Scientist: The target is a STAS domain-containing protein from Nocardiaceae: MTHVLLDQETEVQSSASASTLVVSGDIDLITAPSFARRLSEALEQNPHVELDMSGVTFFSSAGVDVFASVDTAGGRTLTITSCPLAVGRTLDVLGWPSHLRLPASASHA

Our starting antibody Fv, numbered sequentially along each chain, is: VH: EVQLVESGGGLVQPGGSLRLSCAASGYTFTSHSIHWVRQAPGKGLEWIGGILVYWQDAIFSPKFKGRFTISADTSKNTAYLQMNSLRAEDTAVYYCARRKGVRGFAYWGQGTLVTVSS VL: DIQMTQSPSSLSASVGDRVTITCRASSSVSSRFLHWYQQKPGKAPKLLIYSASTLQSGVPSRFSGSRSGTDFTLTISSLQPEDFATYYCQQMQSLDLPGTFGQGTKVEIK

Structure prediction before any mutation:
């Protein structure tokens, strides 16, 4: 339960490419530094990063702090494409960082 | 601009039921939770609960769990507070409210009065 | 569960006075999750200060917020006639009880 698996995929599209990070397990005080490093590295490689957090089972305020610390200058975007209730509840209670996006309802067609 | 408008308040007898509505506009309804806060006459603010619309999942203060339910209809951009087994102490103005980012409740409706009396 | 205790429950002051309202948390609360509201009679609460010290847009600079330990303070540096209202603090750190409010402080102008 303390292990975090982070995968990255590069999606080739006609308009723009984005990297996908797949996040699973618990995001807590112990795992948050690893999550922060992987996220920062992904944003350095591709300014547009999408997070598949469907495998996240626990998400604490340490995870919220990771999102708050992300440098989004230069047109960078960070989107959660799959957001389980465990993540959404914590973000709702503690507040959504302004640069963090959920997919629009149309993207759930 | 974000707007929240409550409706459905009124006079109800003890033991009765009432459903309040919170009509939301000016933002993507599914992307934000809606919360209910009440205020008895001359008293302070009391959080009742909220609904995480994206997941259709309600959260409640323990005081209200079981008597009140919260739901949302995304086709109408409206959240509801269903109140059952009402008592005199439930007499209050009921507000719906929404956060702005990391801030507290930046958006409030005007409130709707519920009076529970024999 | 985090309780918020406000003091005083009420106060009377003159236009131009400095007013201080304190909100004490029963256990540690991060400044990020401590907010202040102003409520005038017959109106909904209005967010005044968020994250303990950041003024909401449109709020006059005579309002300020600060923290010392578990005590959070709202200060009005020079009270104006439009400032008589009831003020509430709120913590939003508790994942089970987001929106715990203090009991309120009523500010009356003499």
């Amino acid at each position: 339960m303390t292990h975090v698996l982070l995968d990255q995929e590069t999606e080739v599209q006609s308009s723009a490419s984005a990297s996908t990070l797949v996040v699973s397990g618990d995001i807590d005080l112990i795992t948050a530094p690893s999550f922060a490093r992987r996220l920062s590295e992904a944003l350095e490689q591709n300014p547009h990063v999408e997070l598949d957090m469907s495998g996240v089972t626990f998400f604490s305020s340490a995870g919220v702090d990771v999102f708050a610390s992300v440098d989004t200058a230069g047109g960078r975007t960070l989107t959660i494409t799959s957001c389980p209730l465990a993540v959404g509840r914590t973000l709702d209670v503690l507040g959504w960082p302004s640069h963090l996006r959920l997919p629009a309802s149309a993207s759930h067609a | 601009e974000v707007q929240l408008v409550e409706s459905g308040g009124g006079l109800v007898q003890p033991g009765g039921s009432l459903r309040l509505s919170c009509a939301a506009s000016g933002y993507t309804f599914t992307s934000h939770s809606i919360h209910w806060v009440r205020q008895a006459p001359g008293k302070g603010l009391e959080w009742i609960g909220g609904i995480l619309v994206y997941w259709q999942d309600a959260i409640f203060s323990p005081k209200f769990k079981g008597r009140f339910t919260i739901s949302a209809d995304t086709s109408k951009n409206t959240a509801y507070l269903q109140m059952n087994s009402l008592r005199a102490e439930d007499t209050a103005v009921y507000y719906c409210a929404r956060r702005k980012g990391v801030r507290g409740f930046a958006y409030w409706g005007q409130g709707t009065l519920v009076t529970v009396s024999s | 569960d985090i309780q918020m205790t406000q003091s005083p429950s009420s106060l009377s002051a003159s236009v131009g006075d400095r007013v201080t309202i304190t909100c004490r948390a029963s256990s540690s609360v991060s400044s990020r999750f401590l907010h202040w509201y102003q409520q005038k009679p017959g109106k909904a609460p209005k967010l005044l200060i968020y994250s303990a010290s950041t003024l909401q847009s449109g709020v006059p600079s005579r309002f300020s917020g600060s923290r010392s330990g578990t005590d959070f303070t709202l200060t009005i540096s020079s009270l104006q006639p439009e400032d008589f209202a009831t003020y509430y603090c709120q913590q939003m750190q508790s994942l089970d009880l987001p929106g715990t409010f203090g009991q309120g402080t009523k500010v009356e102008i003499k």

Where does it sit?

Colleague: On the target helix carrying Leu85, Arg89, Asp92, Val93 and Leu94, and on neighbouring loops. Every structure and binding effect here is computed, not measured.

Scientist: Heavy Ser33 hydrogen-bonds to target Asp92, and light Leu95 rests against target Val93. What's the verdict on heavy S33G with light L95F?

Colleague: Unfavorable: much weaker predicted binding, with no reliable pose. Glycine lacks the hydroxyl and phenylalanine may crowd Val93; either could be responsible.

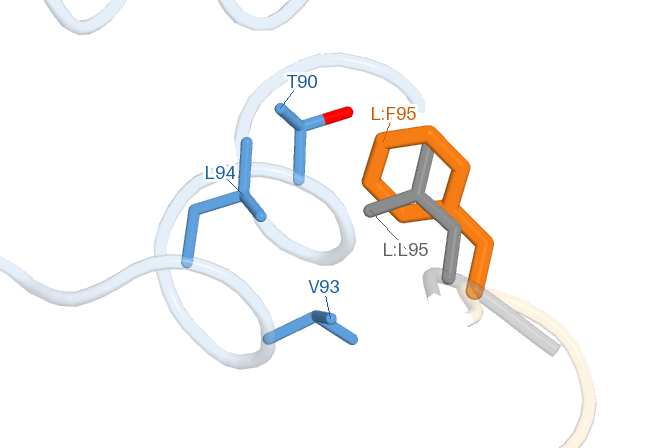
Light L95F near target Thr90, Val93 and Leu94, with the old side chain gray, the new one orange and target residues blue. In every panel, a dashed line is a polar contact in that particular model; the description keeps to bonds found in a majority of the models.

Scientist: Heavy Tyr54 touches target Leu102. True or false: heavy S33N with Y54F binds less tightly than the baseline.

Colleague: True, as predicted, and the pose is uncertain. Asparagine may fit Asp92 poorly, or the tyrosine hydroxyl may matter.

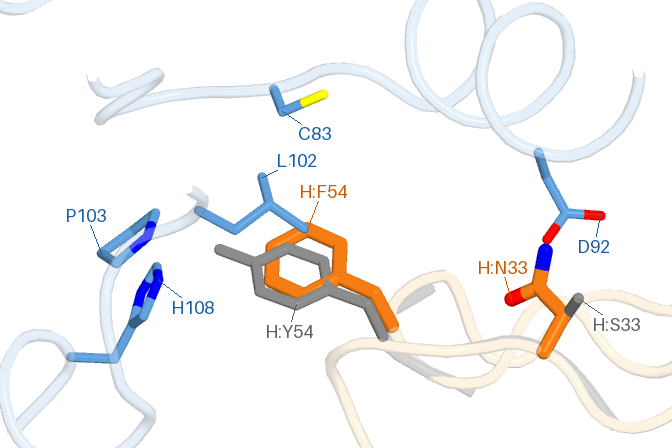
Heavy S33N and Y54F, overlaid on the baseline pose, near target Asp92, Leu102 and Pro103.

Scientist: Heavy Arg99 hydrogen-bonds to the backbone of target Asp92 and Val93, while light Pro98 has no steady contact. If the baseline acquires heavy R99N and light P98R, which way does binding move?

Colleague: Sharply downward, most likely, with no dependable pose. Asparagine lacks arginine's reach, and losing proline could loosen light CDR3.

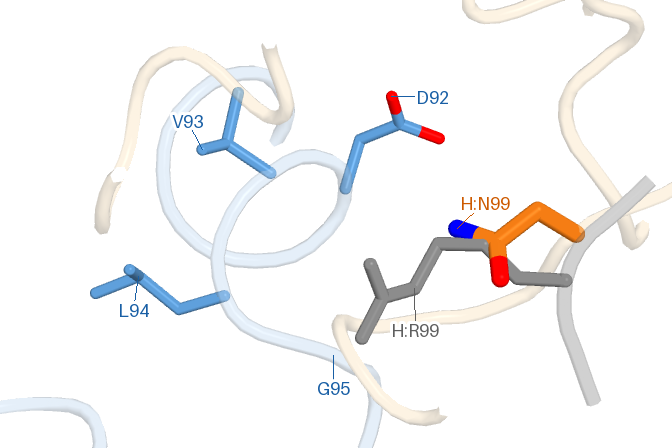
Heavy R99N, overlaid on the baseline pose, near target Asp92 through Gly95.

Scientist: Heavy Trp55 covers target Cys83, Pro84, Leu85 and Gly88, and hydrogen-bonds to the Cys83 backbone. Your verdict on heavy W55I with S33Y, at the Asp92 contact?

Colleague: Unfavorable: far weaker computed binding and no trustworthy placement. Isoleucine offers neither a broad ring nor a side-chain hydrogen bond, and tyrosine may be too large at 33.

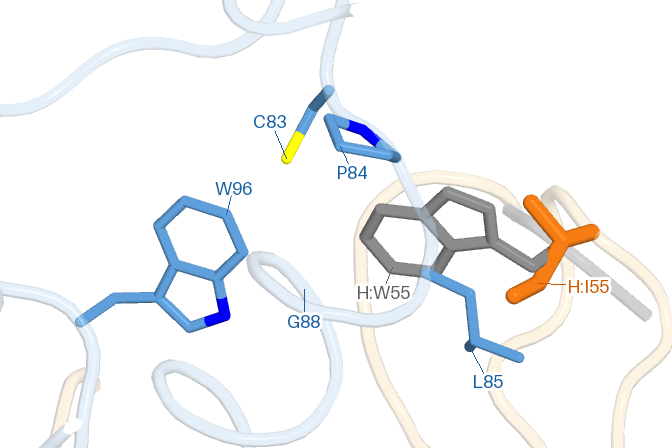
Heavy W55I, overlaid on the baseline pose, near target Cys83, Pro84, Leu85 and Gly88.

Scientist: Heavy Ser31 has no steady target contact. True or false: the S31V mutant binds less tightly.

Colleague: False; it is predicted to bind more tightly and becomes the baseline. Val31 packs against target Trp96 and hydrogen-bonds to it through its own backbone, while heavy Tyr54 gains target Ser105. A small hydrophobic group probably suits that aromatic surface.

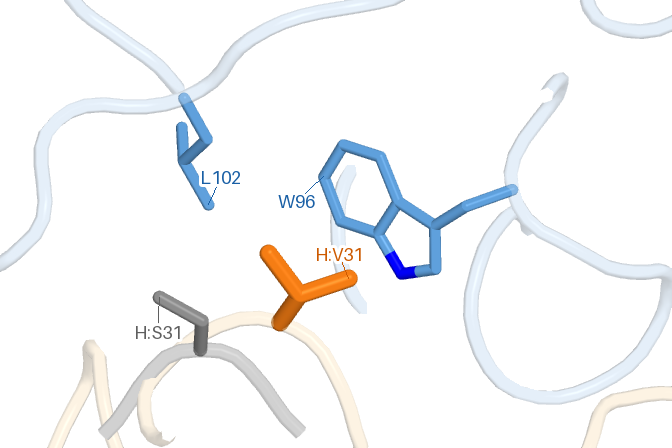
Heavy S31V beside target Trp96 and Leu102.

Scientist: Heavy Ser33 now holds target Asp92 by backbone and side chain, and heavy Tyr54 touches target Leu102, Ser105 and Ala106. Where would heavy S33T with Y54E send binding?

Colleague: Far downward, most likely, without a convincing pose. Glutamate may put charge against Leu102, and threonine's extra methyl may not fit.

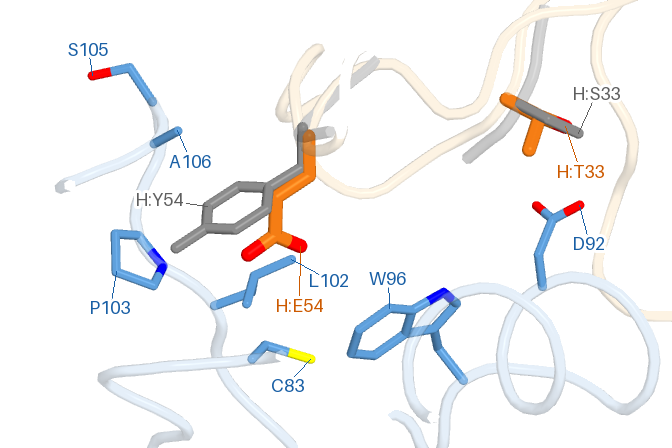
Heavy S33T and Y54E, overlaid on the baseline pose, near target Asp92, Leu102, Ser105 and Ala106.

Scientist: Heavy Arg99 and light Leu95 both lean on target Val93. What's the verdict on heavy R99Y with light L95P?

Colleague: Unfavorable: weaker predicted binding. Tyr99 meets target Asp92, Pro95 touches target Arg89 and Val93, and heavy Gly101 gains a backbone bond to Asp92. Losing positive charge near that aspartate, or constraining the light loop, may outweigh these contacts.

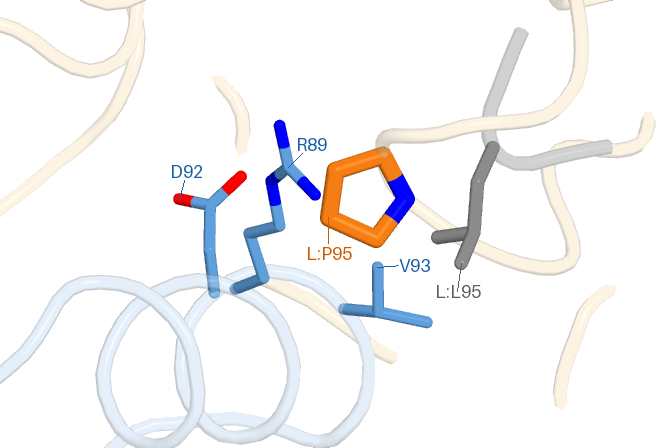
Light L95P beside target Arg89, Asp92 and Val93.

Scientist: Heavy Leu52 lies against target Arg89 and Asp92. True or false: heavy L52N with Y54G, at the Leu102 contact, binds less tightly.

Colleague: True, far less in the prediction, and no pose is credible. Both substitutions strip nonpolar surface from heavy CDR2, a plausible cause.

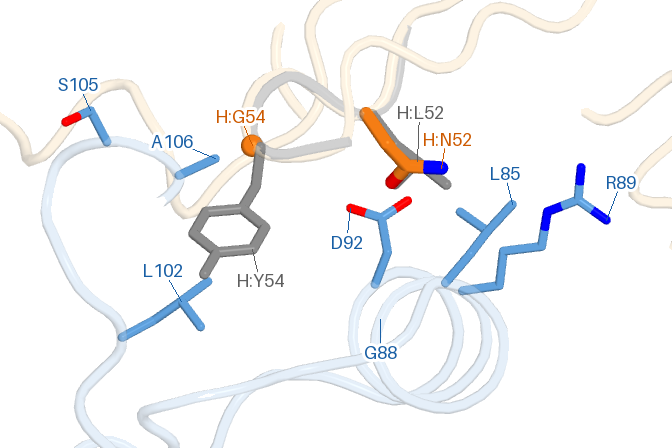
Heavy L52N and Y54G, overlaid on the baseline pose, near target Arg89, Asp92 and Leu102.

Scientist: Heavy Val102 touches target Leu94 and shares a backbone hydrogen bond with target Val93. Light Phe33 touches both. Which way would heavy V102H with light F33N move binding?

Colleague: Downward, most likely. His102 keeps the backbone bond but loses Leu94, and Asn33 makes no steady contact. That hydrophobic patch seems to prefer nonpolar partners.

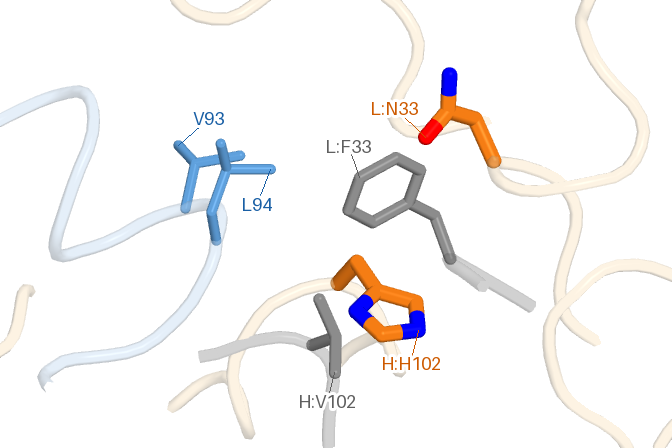
Heavy V102H and light F33N near target Val93 and Leu94.

Scientist: Heavy Ile59 has no lasting contact. Your verdict on I59L?

Colleague: Indifferent: no real predicted change, so the baseline stays. Leucine only grazes target Arg89, apparently too little to matter.

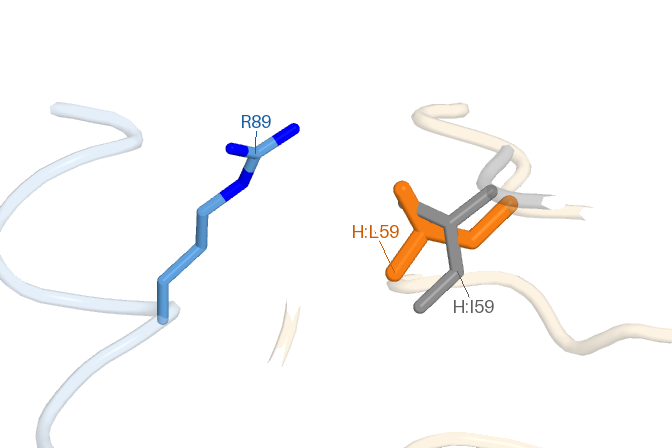
Heavy I59L near target Arg89.

Scientist: Heavy Gly101 skims target Asp92 through Gly95. True or false: the G101L mutant binds less tightly.

Colleague: True; predicted binding falls steeply and the pose becomes unreliable. There is probably no room for leucine, or the loop needs glycine's flexibility.

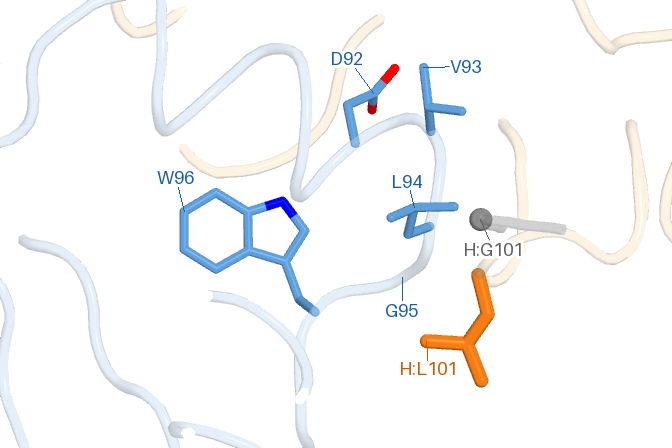
Heavy G101L, overlaid on the baseline pose, near target Asp92 through Trp96.

Scientist: Neither heavy Thr28 nor heavy Lys100 steadily touches the target. If the baseline acquires T28S and K100G, where does binding go?

Colleague: Upward, most likely, and both carry forward. Neither new residue makes steady contact. Heavy Tyr54 gains target Pro103, while heavy Val102 loses its backbone bond to target Val93. The loops may settle differently, but contacts don't clearly explain the gain.

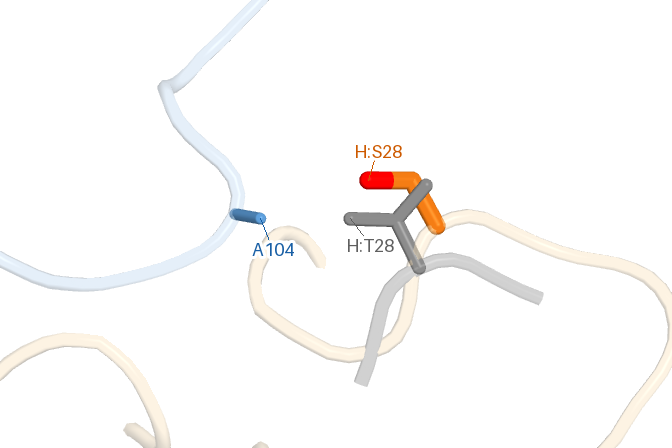
Heavy T28S near target Ala104.

Scientist: Light Gln93 just brushes target Val93. What's the verdict on light Q93D?

Colleague: Unfavorable: weaker computed binding. Asp93 has no steady contact. Heavy Val102 regains its backbone bond, but heavy Thr30 loses a hydrogen bond to target Pro103, and heavy Tyr54 loses target Pro103 and Ser105. The antibody may shift away from that loop.

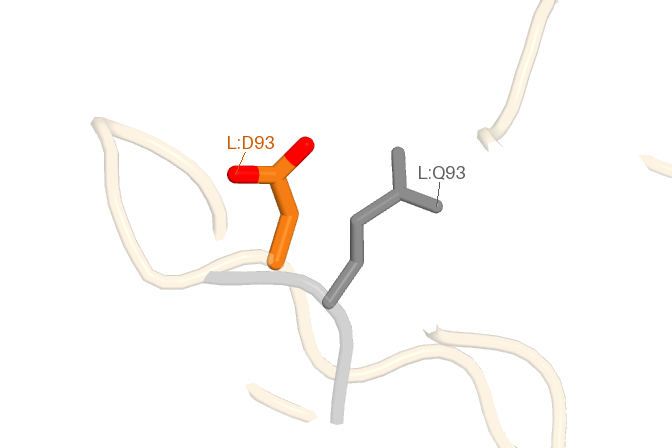
Light Q93D, with no target residue close enough to draw.

Scientist: Heavy Val31 touches target Trp96 and Leu102, and heavy Trp55 spans target Cys83 to Gly88 plus Trp96. True or false: heavy V31I with W55Y binds less tightly.

Colleague: True, by prediction. Ile31 keeps only its backbone bond to Trp96. Tyr55 adds a bond to the target Pro84 backbone but loses Trp96, and heavy Thr30 and Tyr54 release target Pro103. Packing probably counts for more than the extra bond.

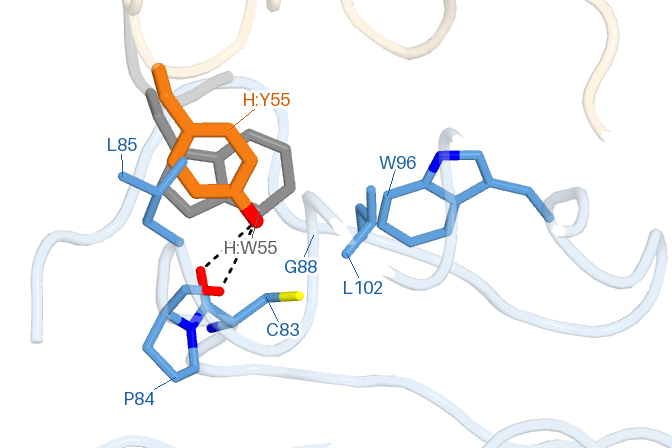
Heavy W55Y near target Cys83, Pro84, Leu85, Gly88 and Trp96.

Scientist: Heavy Phe105 and light Gly99 both lack steady target contacts. Which direction would binding take with heavy F105Y and light G99A?

Colleague: Upward, most likely, making this the baseline. Neither gains a contact, and heavy Arg99 loses its packing on target Val93. Better support for the CDR3 loops is possible, but the contacts offer no explanation.

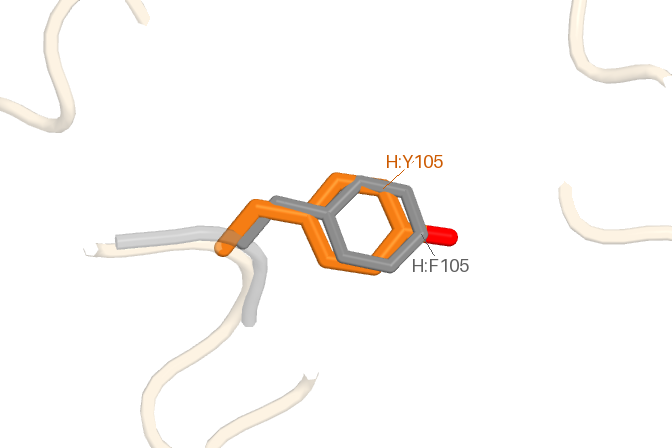
Heavy F105Y, with no target residue close enough to draw.

Scientist: Heavy His32 sits against target Trp96, and heavy Arg99 grazes target Asp92 and Val93. Your verdict on heavy H32Y with R99Q?

Colleague: Unfavorable: much weaker predicted binding. Tyr32 leaves Trp96 and barely reaches Asp92, which Gln99 contacts. Light Arg32 gains a salt bridge to target Asp65 and light Phe33 meets target Leu94, but heavy Thr30, Val31 and Leu52 lose target Pro103, Leu102 and Asp92, respectively. The larger ring or lost charge may displace the heavy chain.

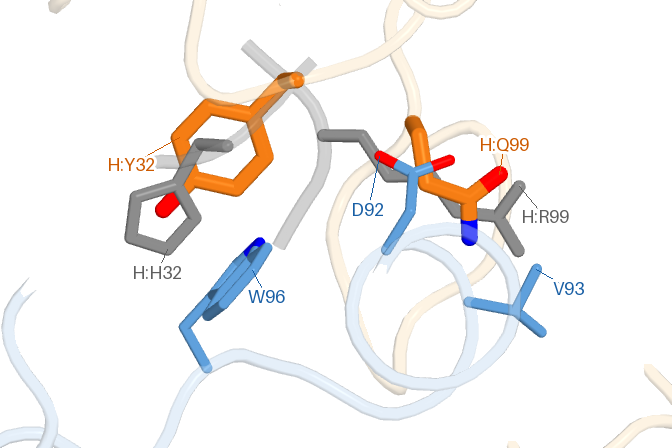
Heavy H32Y and R99Q near target Asp92, Val93 and Trp96.

Scientist: Which design comes out best overall?

Colleague: The one carrying heavy T28S, S31V, K100G and F105Y with light G99A: VH: EVQLVESGGGLVQPGGSLRLSCAASGYSFTVHSIHWVRQAPGKGLEWIGGILVYWQDAIFSPKFKGRFTISADTSKNTAYLQMNSLRAEDTAVYYCARRGGVRGYAYWGQGTLVTVSS VL: DIQMTQSPSSLSASVGDRVTITCRASSSVSSRFLHWYQQKPGKAPKLLIYSASTLQSGVPSRFSGSRSGTDFTLTISSLQPEDFATYYCQQMQSLDLPATFGQGTKVEIK

Its modelled interface is confident, and its predicted binding is far stronger than the starting antibody's.

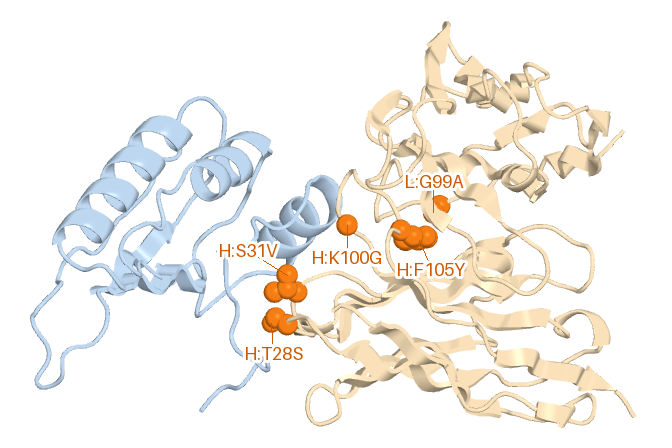
The final complex, with the target pale blue, the antibody pale orange and changed side chains as orange spheres.

Scientist: What does this target want from a binder?

Colleague: The predictions favor nonpolar and aromatic cover for target Trp96, Leu102 and their surroundings, from heavy Val31, His32, Tyr54 and Trp55, with heavy Thr30 bonding to the target Pro103 backbone. Target Asp92 takes hydrogen bonds from a small heavy Ser33, with heavy Leu52 alongside. Target Arg89 pairs with acidic heavy Asp57 and light Asp96, though neither is varied here. Target Val93 and Leu94 suit hydrophobic heavy Val102, light Phe33 and light Leu95.

They disfavor leucine at heavy Gly101 and aspartate at light Gln93. Mutants that replace heavy Ser33, Tyr54, Trp55 or Arg99, or put polar groups against the Val93 and Leu94 patch, also fare worse. Those substitutions all come in pairs, so individual blame remains uncertain.